# Reading a Nanobody Interface on the Copper Resistance Protein NlpE

The target is the copper resistance protein NlpE from *Capnocytophaga*.

Target sequence, numbered from the first residue shown: MKKILLASVALVLASCGDKAPYEGTYEGTFPCADCDGINVNLTIGKDTYTSEEVMNELTDEDNGKVSYDAQNKVLTLTSEKENGKIQQYQVKEDGSIVFLDEGKEITGTLASYYILKKK

Starting nanobody, numbered sequentially along the chain: QVQLVESGGGLVQAGGSLRLSCAVSGRTFSYRTIGWFRQAPGKEREFVAGISWSGRNTYVADSAKGRFTISRDNAKNSVYLQMDSLKPEDTALYYCAAGRPLVKEGVGVLSLWGYWGQGTQVTVSS

In silico complex, binder last:
């Protein structure tokens, strides 16, 4: 049994704290009627998320549960602070997530504003 | 919890007027856009009018322009829809909704409206 095999196994074991492909911190800027933009910071763990939305001097914080449809690569975020608030995102091949309106991406002039990039 | 409660619906003859009210109970949605949607039987829910937090931006669907006016009373945490020159085609269940501070192009995107009332019926007889 060689030390190189143990080092390779240890490297695999070090990565066995397996993050789901969607885990990470995402950022973007949503359009805002009364401000320069809604600065979004969204941290998605395996089963929970936290978020910050900053509008001028106001900060809106949220947190809740994550459900992931691995077949369709759709995240569902269910708020624990705001009853009945559900948000869905499509996980893209480049690692970004895109806000979904009833299962569909927003189109037209707003489309690019609802993409959150992974940090 | 936060709720949106609509009132002011009813039966009115064509050409008449109604004023709908939307009251927010609980914590205020101080940065949110408040809007009105409607749904007639067998049809999709559609945007009617919206007002931004500041009140500087008002949005009215083409079908309601010149007839409906949206306003906001911050002291009462309430939003109003004044509906004039009502037509039978305006018959629907009217919902109040709260969303992010939406620009005009986003008001039709239903999933950007995170909170919904139960609705108030408006019936316009011919």
């Amino acid at each position: 049994m060689k030390k190189i095999l143990l080092a390779s196994v240890a490297l695999v074991l070090a990565s066995c704290g397996d993050k789901a492909p969607y885990e990470g911190t995402y950022e973007g800027t949503f359009p805002c009627a009364d401000c320069d933009g809604i600065n979004v910071n969204l941290t998605i763990g395996k089963d929970t998320y936290t978020s910050e939305e900053v509008m001028n001097e106001l900060t809106d914080e949220d947190n809740g549960k994550v459900s992931y449809d691995a077949q369709n690569k759709v995240l569902t975020l269910t708020s624990e602070k705001e009853n009945g608030k559900i948000q869905q995102y499509q996980v893209k091949e480049d690692g970004s997530i895109v806000f979904l309106d009833e299962g569909k991406e927003i189109t037209g002039t707003l489309a690019s504003y609802y993409i959150l990039k992974k940090k | 919890q936060v709720q949106l409660v609509e009132s002011g619906g009813g039966l009115v003859q064509a050409g008449g007027s109604l004023r709908l009210s939307c009251a927010v109970s609980g914590r205020t949605f101080s940065y949110r856009t408040i809007g009105w949607f409607r749904q007639a039987p067998g049809k999709e829910r559609e945007f009617v009018a919206g007002i931004s937090w500041s009140g500087r931006n008002t949005y009215v669907a083409d079908s309601a322009k010149g007839r409906f006016t949206i306003s906001r009373d911050n002291a009462k945490n309430s939003v109003y829809l004044q509906m004039d020159s009502l037509k039978p085609e305006d018959t629907a269940l009217y919902y109040c909704a709260a969303g992010r501070p939406l620009v005009k192009e986003g008001v039709g995107v239903l999933s950007l409206w995170g909170y919904w009332g139960q609705g108030t019926q408006v019936t316009v007889s011919s």

All structures here are computer models, and every effect on binding is an estimate drawn from them that no experiment has yet tested.

## The CDR2 loop and target Asp34

The first candidate carried S52A in CDR2. It was computed to be strongly unfavorable against the reference, which at this point was the starting design. In the reference, binder Ser52 made a hydrogen bond to target Asp34. The model of the mutant did not settle into a pose that could be trusted, so no new contact can be described. A likely reason is that alanine has no polar side-chain group with which to replace that bond. The reference stayed as it was.

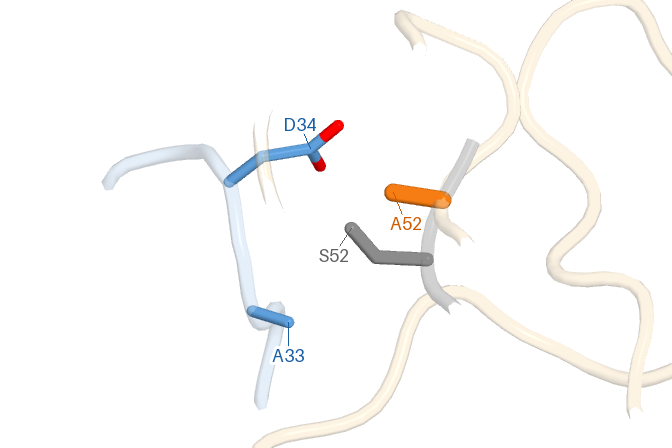
Close-up of S52A near target residues Ala33 and Asp34, with the old side chain in gray, the new one in orange and the target in blue. Dashes in these pictures mark polar contacts in a single prediction; only those that persist from model to model count as bonds in the text.

N57L, also in CDR2, was predicted to diminish binding, by a plain rather than a large margin. The side chain of Asn57 had hydrogen-bonded to both the backbone of target Ala33 and Asp34. Leu57 still rested against Ala33, but both hydrogen bonds were gone. Leucine's side chain is purely hydrocarbon, which probably explains the loss beside a charged aspartate. Asn57 was kept.

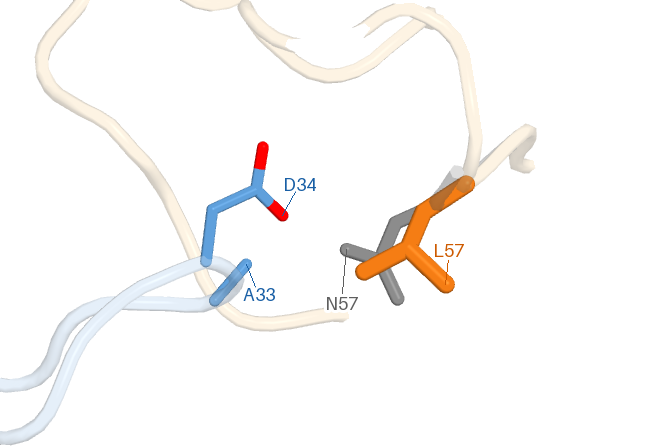
Close-up of N57L with target residues Ala33 and Asp34.

## CDR3, with a second look at CDR2

R100G, in CDR3, was computed to be neutral. That is notable, because Arg100 had been busy: it lay against target Phe30 and Ile38, formed a salt bridge with Glu53 and hydrogen-bonded to Gln87, while sitting close to the like charge of Lys85. Gly100 made no lasting contact with the target. The pose shifted, however. Val2 gained a backbone hydrogen bond to Glu82, and Pro101 and Leu102 found new contacts with Pro31 and Ala33. In exchange, Arg32 lost its salt bridge with Glu82, and Pro101 lost its contact with Cys32 and its backbone-to-backbone hydrogen bond with Ala33. The new contacts may have offset the lost ones. With no gain, the reference did not change.

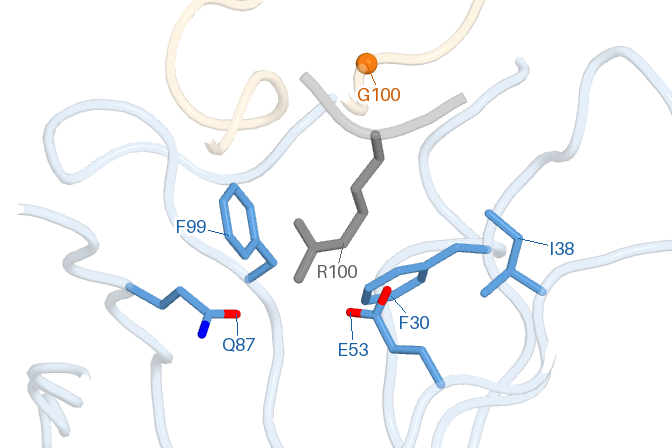
Close-up of R100G with target residues Phe30, Ile38, Glu53, Gln87 and Phe99.

S52K + N57R + G106N changed two CDR2 positions and one in CDR3, and together they were computed to be strongly unfavorable. In the reference, Ser52 and Asn57 held Asp34 and the Ala33 backbone through hydrogen bonds, while Gly106 only grazed Leu110. No reliable pose emerged for the mutant, so the contacts cannot say which mutation did the harm. None was carried forward.

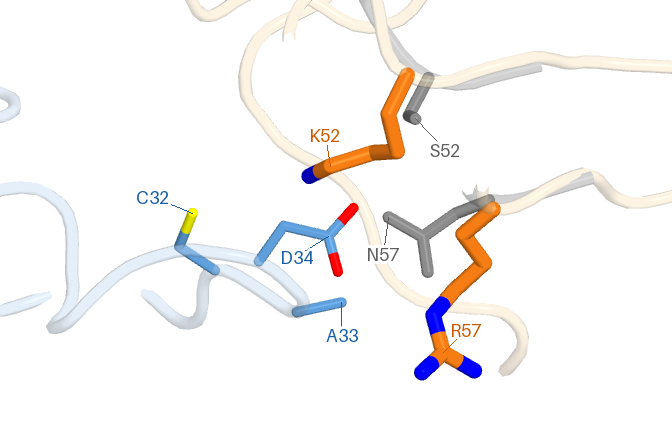
Close-up of S52K and N57R with target residues Cys32, Ala33 and Asp34.

Y115D, near the end of CDR3, was predicted to diminish binding strongly. Tyr115 had both packed against target Glu82 and hydrogen-bonded to it. Asp115 gained a salt bridge with Lys85, but it also placed a negative charge close to the negative Glu82, and that repulsion is a plausible cause of the loss. Elsewhere, Arg32 gave up its salt bridge with Asp60, and Arg100 came away from Phe30 and Ile38. A new salt bridge from Lys104 to Asp101, a backbone hydrogen bond from Val103 to Tyr114 and contact between Leu102 and Phe30 did not make up the difference. Tyr115 remained.

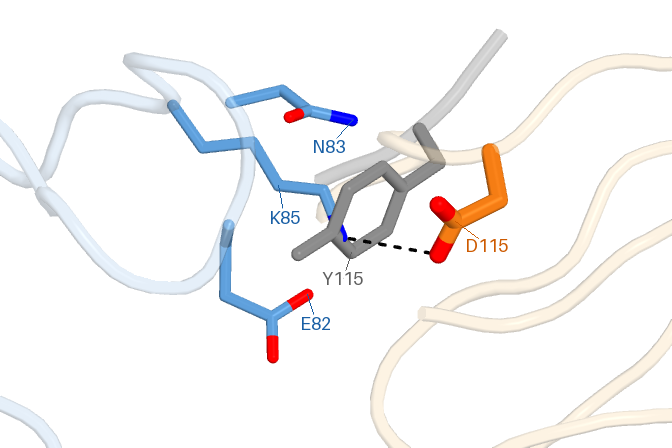
Close-up of Y115D with target residues Glu82, Asn83 and Lys85.

## Arg32 in CDR1, Val103 in CDR3 and Ser52 again

R32F, in CDR1, was computed to be strongly unfavorable. Arg32 had formed salt bridges with two acidic target residues, Asp60 and Glu82. Phe32 kept no steady contact with the target, and the only listed gain was Arg100 lying against Glu53. Phenylalanine is uncharged and cannot pair with either acid, which probably accounts for much of the effect. The reference kept its arginine.

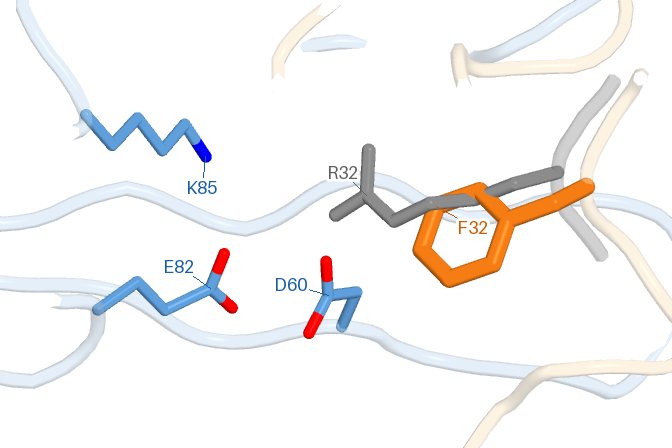
Close-up of R32F with target residues Asp60, Glu82 and Lys85.

V103M, in CDR3, was predicted to diminish binding to a plain degree. Val103 had nestled among Pro31, Cys32 and Leu110 of the target, whereas Met103 touched only Pro31, and Arg100 lost its contact with Ile38. Both side chains are nonpolar, so the difference more likely lies in size and shape than in polarity. Val103 stayed in place.

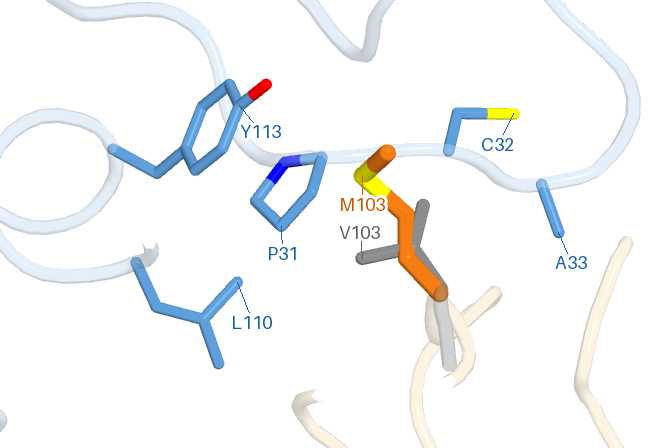
Close-up of V103M with target residues Pro31, Cys32, Ala33, Leu110 and Tyr113.

R32Y + R100K + V103Y was computed to be strongly unfavorable as a group. The mutations replaced the Arg32 salt bridges to Asp60 and Glu82, the many contacts of Arg100, and the nonpolar contacts of Val103. The model gave no dependable pose, so the loss cannot be divided among the three. The reference was again unchanged.

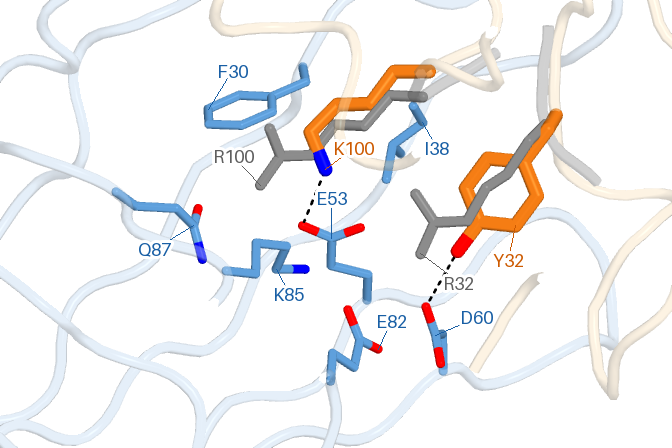
Close-up of R32Y and R100K with target residues Phe30, Ile38, Glu53, Asp60, Glu82, Lys85 and Gln87.

S52K, now tested alone, was predicted to diminish binding strongly. Ser52 had hydrogen-bonded to Asp34. A positive lysine might seem a natural partner for that aspartate, yet the model found no pose worth trusting. Opposite charge was evidently not sufficient here, and the contacts do not show why. Ser52 was retained.

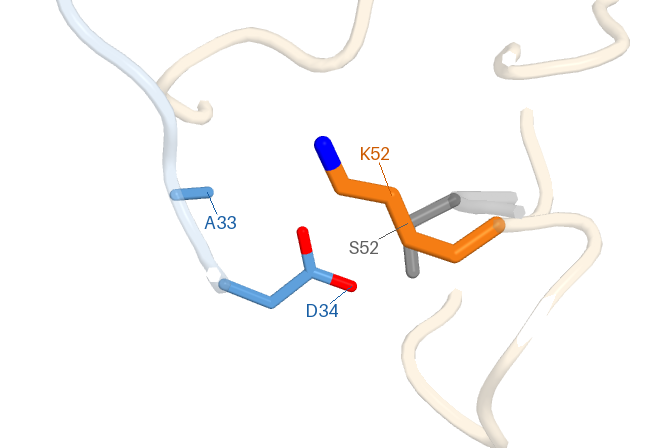
Close-up of S52K with target residues Ala33 and Asp34.

## The CDR3 loop from end to end

R100G + V109L + G114D was computed to be neutral. Gly100 again lost the contacts of Arg100. Leu109 touched the same target residues as Val109 had, Asp101 and Ile106, and Asp114 came only lightly near Lys85. Around them, Leu102 met Ala33, Glu105 hydrogen-bonded to Thr109 and Leu112 reached Ile106, while Arg32 lost its Glu82 salt bridge and Pro101 lost Cys32 and its backbone bond with Ala33. Gains and losses may have balanced, but the group does not reveal what each mutation contributed. None was adopted.

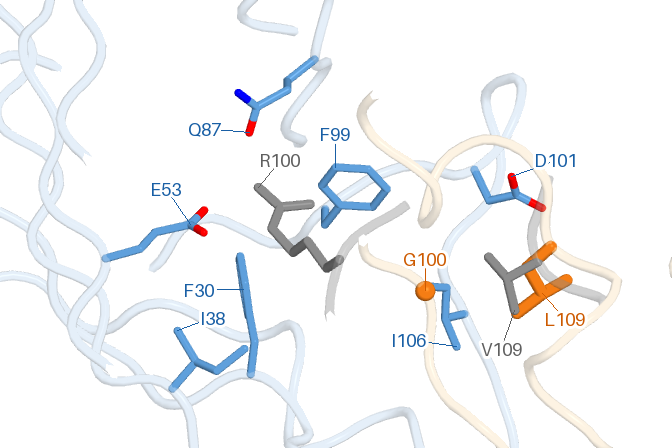
Close-up of R100G and V109L with target residues Phe30, Ile38, Glu53, Gln87, Phe99, Asp101 and Ile106.

E105N was predicted to diminish binding strongly. Glu105 had rested against target Leu110. No trustworthy pose was obtained for Asn105, so the contacts offer no explanation for so large an effect. The glutamate stayed.

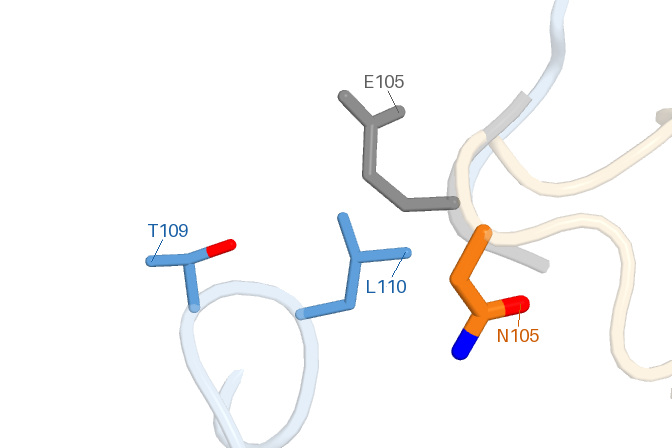
Close-up of E105N with target residues Thr109 and Leu110.

V103D was computed to be strongly unfavorable. The valine had sat against Pro31, Cys32 and Leu110, and the mutant model did not yield a reliable pose. A negative charge is poorly suited to such largely nonpolar surroundings, which is the likely reason. The reference retained Val103.

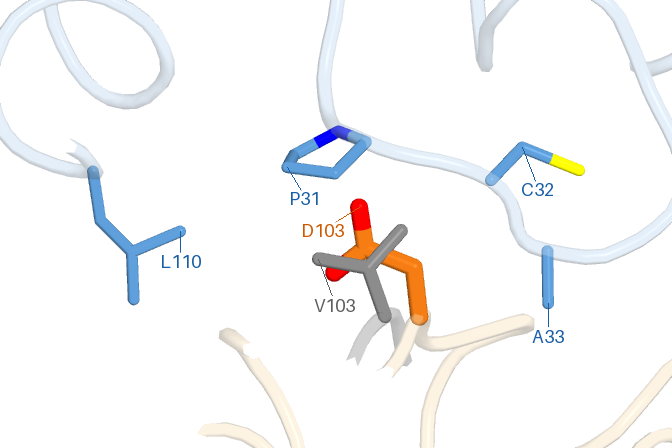
Close-up of V103D with target residues Pro31, Cys32, Ala33 and Leu110.

R32K + P101W + L102W was predicted to diminish binding to a plain degree. The two tryptophans made many contacts: Trp101 lay against Ile38, Met55, Leu58 and Asp60, Trp102 against Phe30, Ile38, Phe99 and Tyr114, and both hydrogen-bonded to Glu53. On the other side of the ledger, Lys32 held no steady contact where Arg32 had bridged Asp60 and Glu82, residue 101 lost its backbone bond with Ala33, and Arg100 left Phe30 and Ile38. More aromatic surface did not guarantee a better prediction, though the three effects cannot be separated. The reference was left alone.

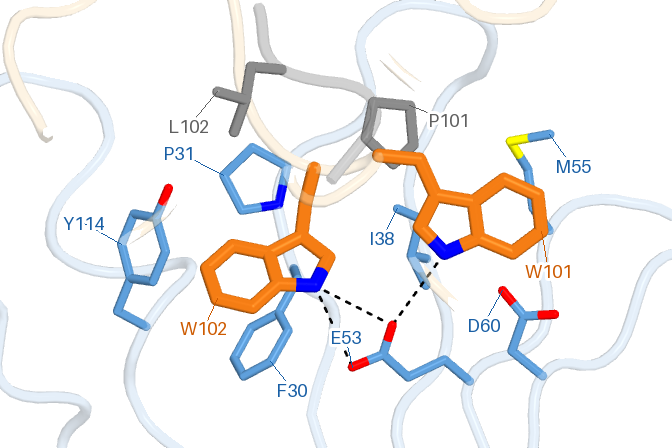
Close-up of P101W and L102W with target residues Phe30, Pro31, Ile38, Glu53, Met55, Asp60 and Tyr114.

V109L, now on its own, was computed to be favorable, by a plain margin. Leu109 touched Asp101 and Ile106, just as Val109 had. The neighboring binder residue Leu110 gained a backbone hydrogen bond to Asp101 and contact with Glu102, while Asn57 lost its hydrogen bond to Asp34 and Val103 lost Cys32. Leucine's larger nonpolar side chain may simply have filled the space beside Ile106 better. V109L was carried forward, and the reference now contained Leu109.

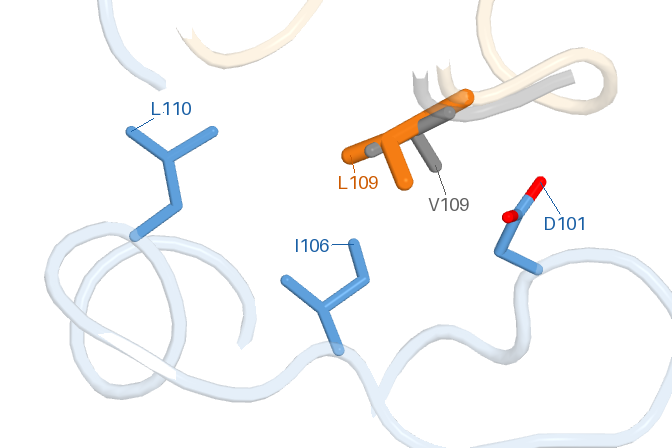
Close-up of V109L with target residues Asp101, Ile106 and Leu110.

## CDR1, CDR2 and CDR3 in combination

S52N + R100S + G114D, built on the new reference, was computed to be strongly unfavorable. Ser52 had hydrogen-bonded to Asp34, Arg100 had its salt bridge with Glu53 and neighboring contacts, and Gly114 made only slight contact with Lys85. The mutant had no pose firm enough to interpret, so the cause remains open. The reference kept all three original residues.

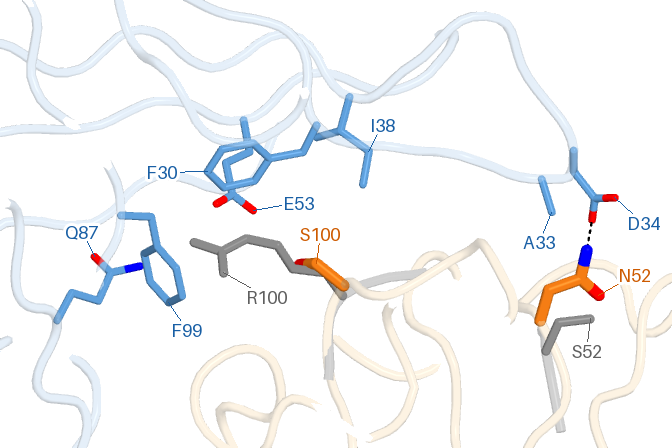
Close-up of S52N and R100S with target residues Phe30, Ala33, Asp34, Ile38, Glu53, Gln87 and Phe99.

T28N + R32L + L109V was predicted to diminish binding strongly. Asn28 gained a hydrogen bond to the backbone of target Thr59, but Leu32 lost the salt bridge that Arg32 had made with Asp60. Val109, a return to the earlier residue, no longer held Asp101 or Ile106, and Leu110 lost its contacts with Asp101 and Glu102. Small gains by Ser54, Asn57 and Val103 did not compensate. Undoing V109L alone would be expected to cost only a plain amount, so the other mutations may have added to the loss. The reference was unchanged.

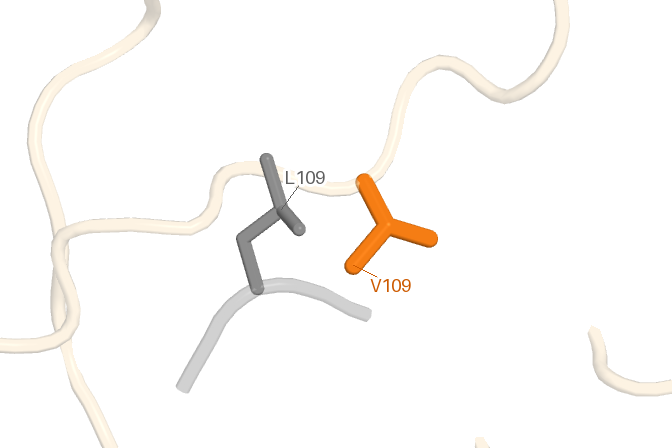
Close-up of L109V, with the old binder laid onto the new pose and no target residue close enough to be drawn.

S52N + P101G + G106N was computed to be favorable, again by a plain margin. Asn52 lay against Asp34 instead of hydrogen-bonding to it. Gly101 gave up contact with Cys32, Ile38 and Met55 but kept the backbone-to-backbone bond with Ala33. Asn106 packed against Leu110 and hydrogen-bonded to Tyr114, a bond that glycine has no side chain to make. Val2, Thr28 and Phe29 gained contacts with Glu82, Asp60 and Leu58, while Arg32 lost its Asp60 salt bridge, Ser54 a hydrogen bond to Asp34, and Val103 its contact with Pro31. The credit belongs to the group, and all three mutations joined the reference.

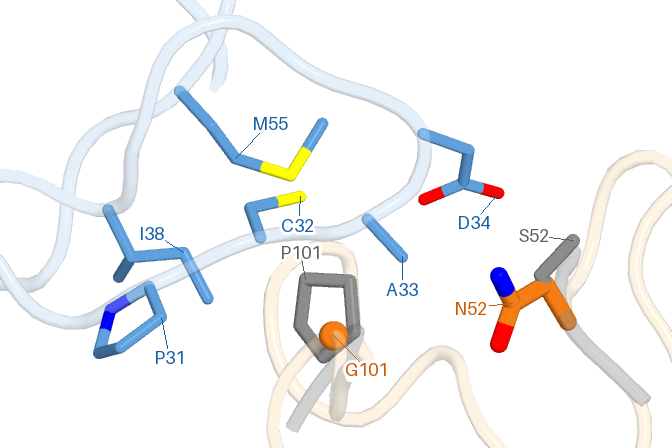
Close-up of S52N and P101G with target residues Pro31, Cys32, Ala33, Asp34, Ile38 and Met55.

That reference was the overall best. It combined S52N + P101G + G106N + V109L, and its predicted improvement over the starting design was large.

Final nanobody sequence: QVQLVESGGGLVQAGGSLRLSCAVSGRTFSYRTIGWFRQAPGKEREFVAGINWSGRNTYVADSAKGRFTISRDNAKNSVYLQMDSLKPEDTALYYCAAGRGLVKENVGLLSLWGYWGQGTQVTVSS

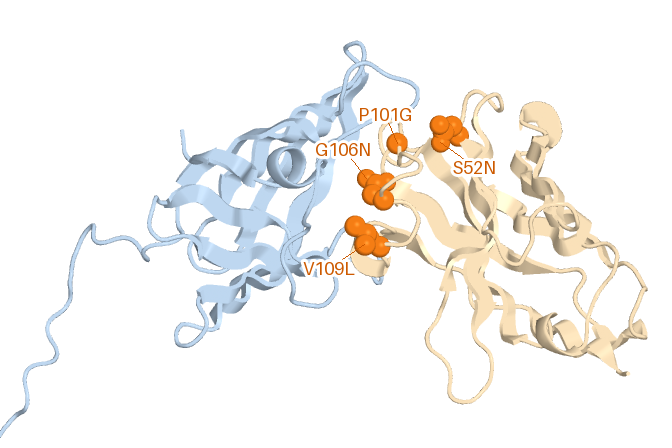
The whole final complex, with the target in pale blue, the binder in pale orange, and the side chains that differ from the start as orange spheres.

## What this target wants from a binder

The predictions favored a binder that answered the target's acidic patches with polar or positive groups and its nonpolar patches with compact, nonpolar ones. At position 32, arginine was the safest choice. Its acidic partners varied, ending with Asp34 in the final model, but phenylalanine alone was strongly unfavorable, and no group containing tyrosine, lysine or leucine there did well.

Facing Asp34, position 52 wanted a small polar residue. Alanine and lysine each failed in the predictions, while asparagine appeared in one favorable group and one unfavorable one, so its own value is unsettled. Asn57 was predicted to be better than leucine, although it was not among the final model's listed contacts.

In CDR3, position 103 favored valine over methionine and, more sharply, over aspartate. Position 109 favored leucine beside Asp101 and Ile106, the clearest single gain. Glu105 was best left alone, for reasons the contacts did not show. Tyr115 suited Glu82 and Lys85, and an acid there was best avoided. Arg100 made many contacts, but glycine in its place was neutral, so it was useful rather than proven essential.

Gly101 and Asn106 were supported only as part of a favorable group. The former preserved the backbone bond to Ala33, and the latter reached Leu110 and Tyr114. The wider lesson is to weigh a new contact against those it displaces: added bulk or opposite charge did not, by itself, bring a better prediction.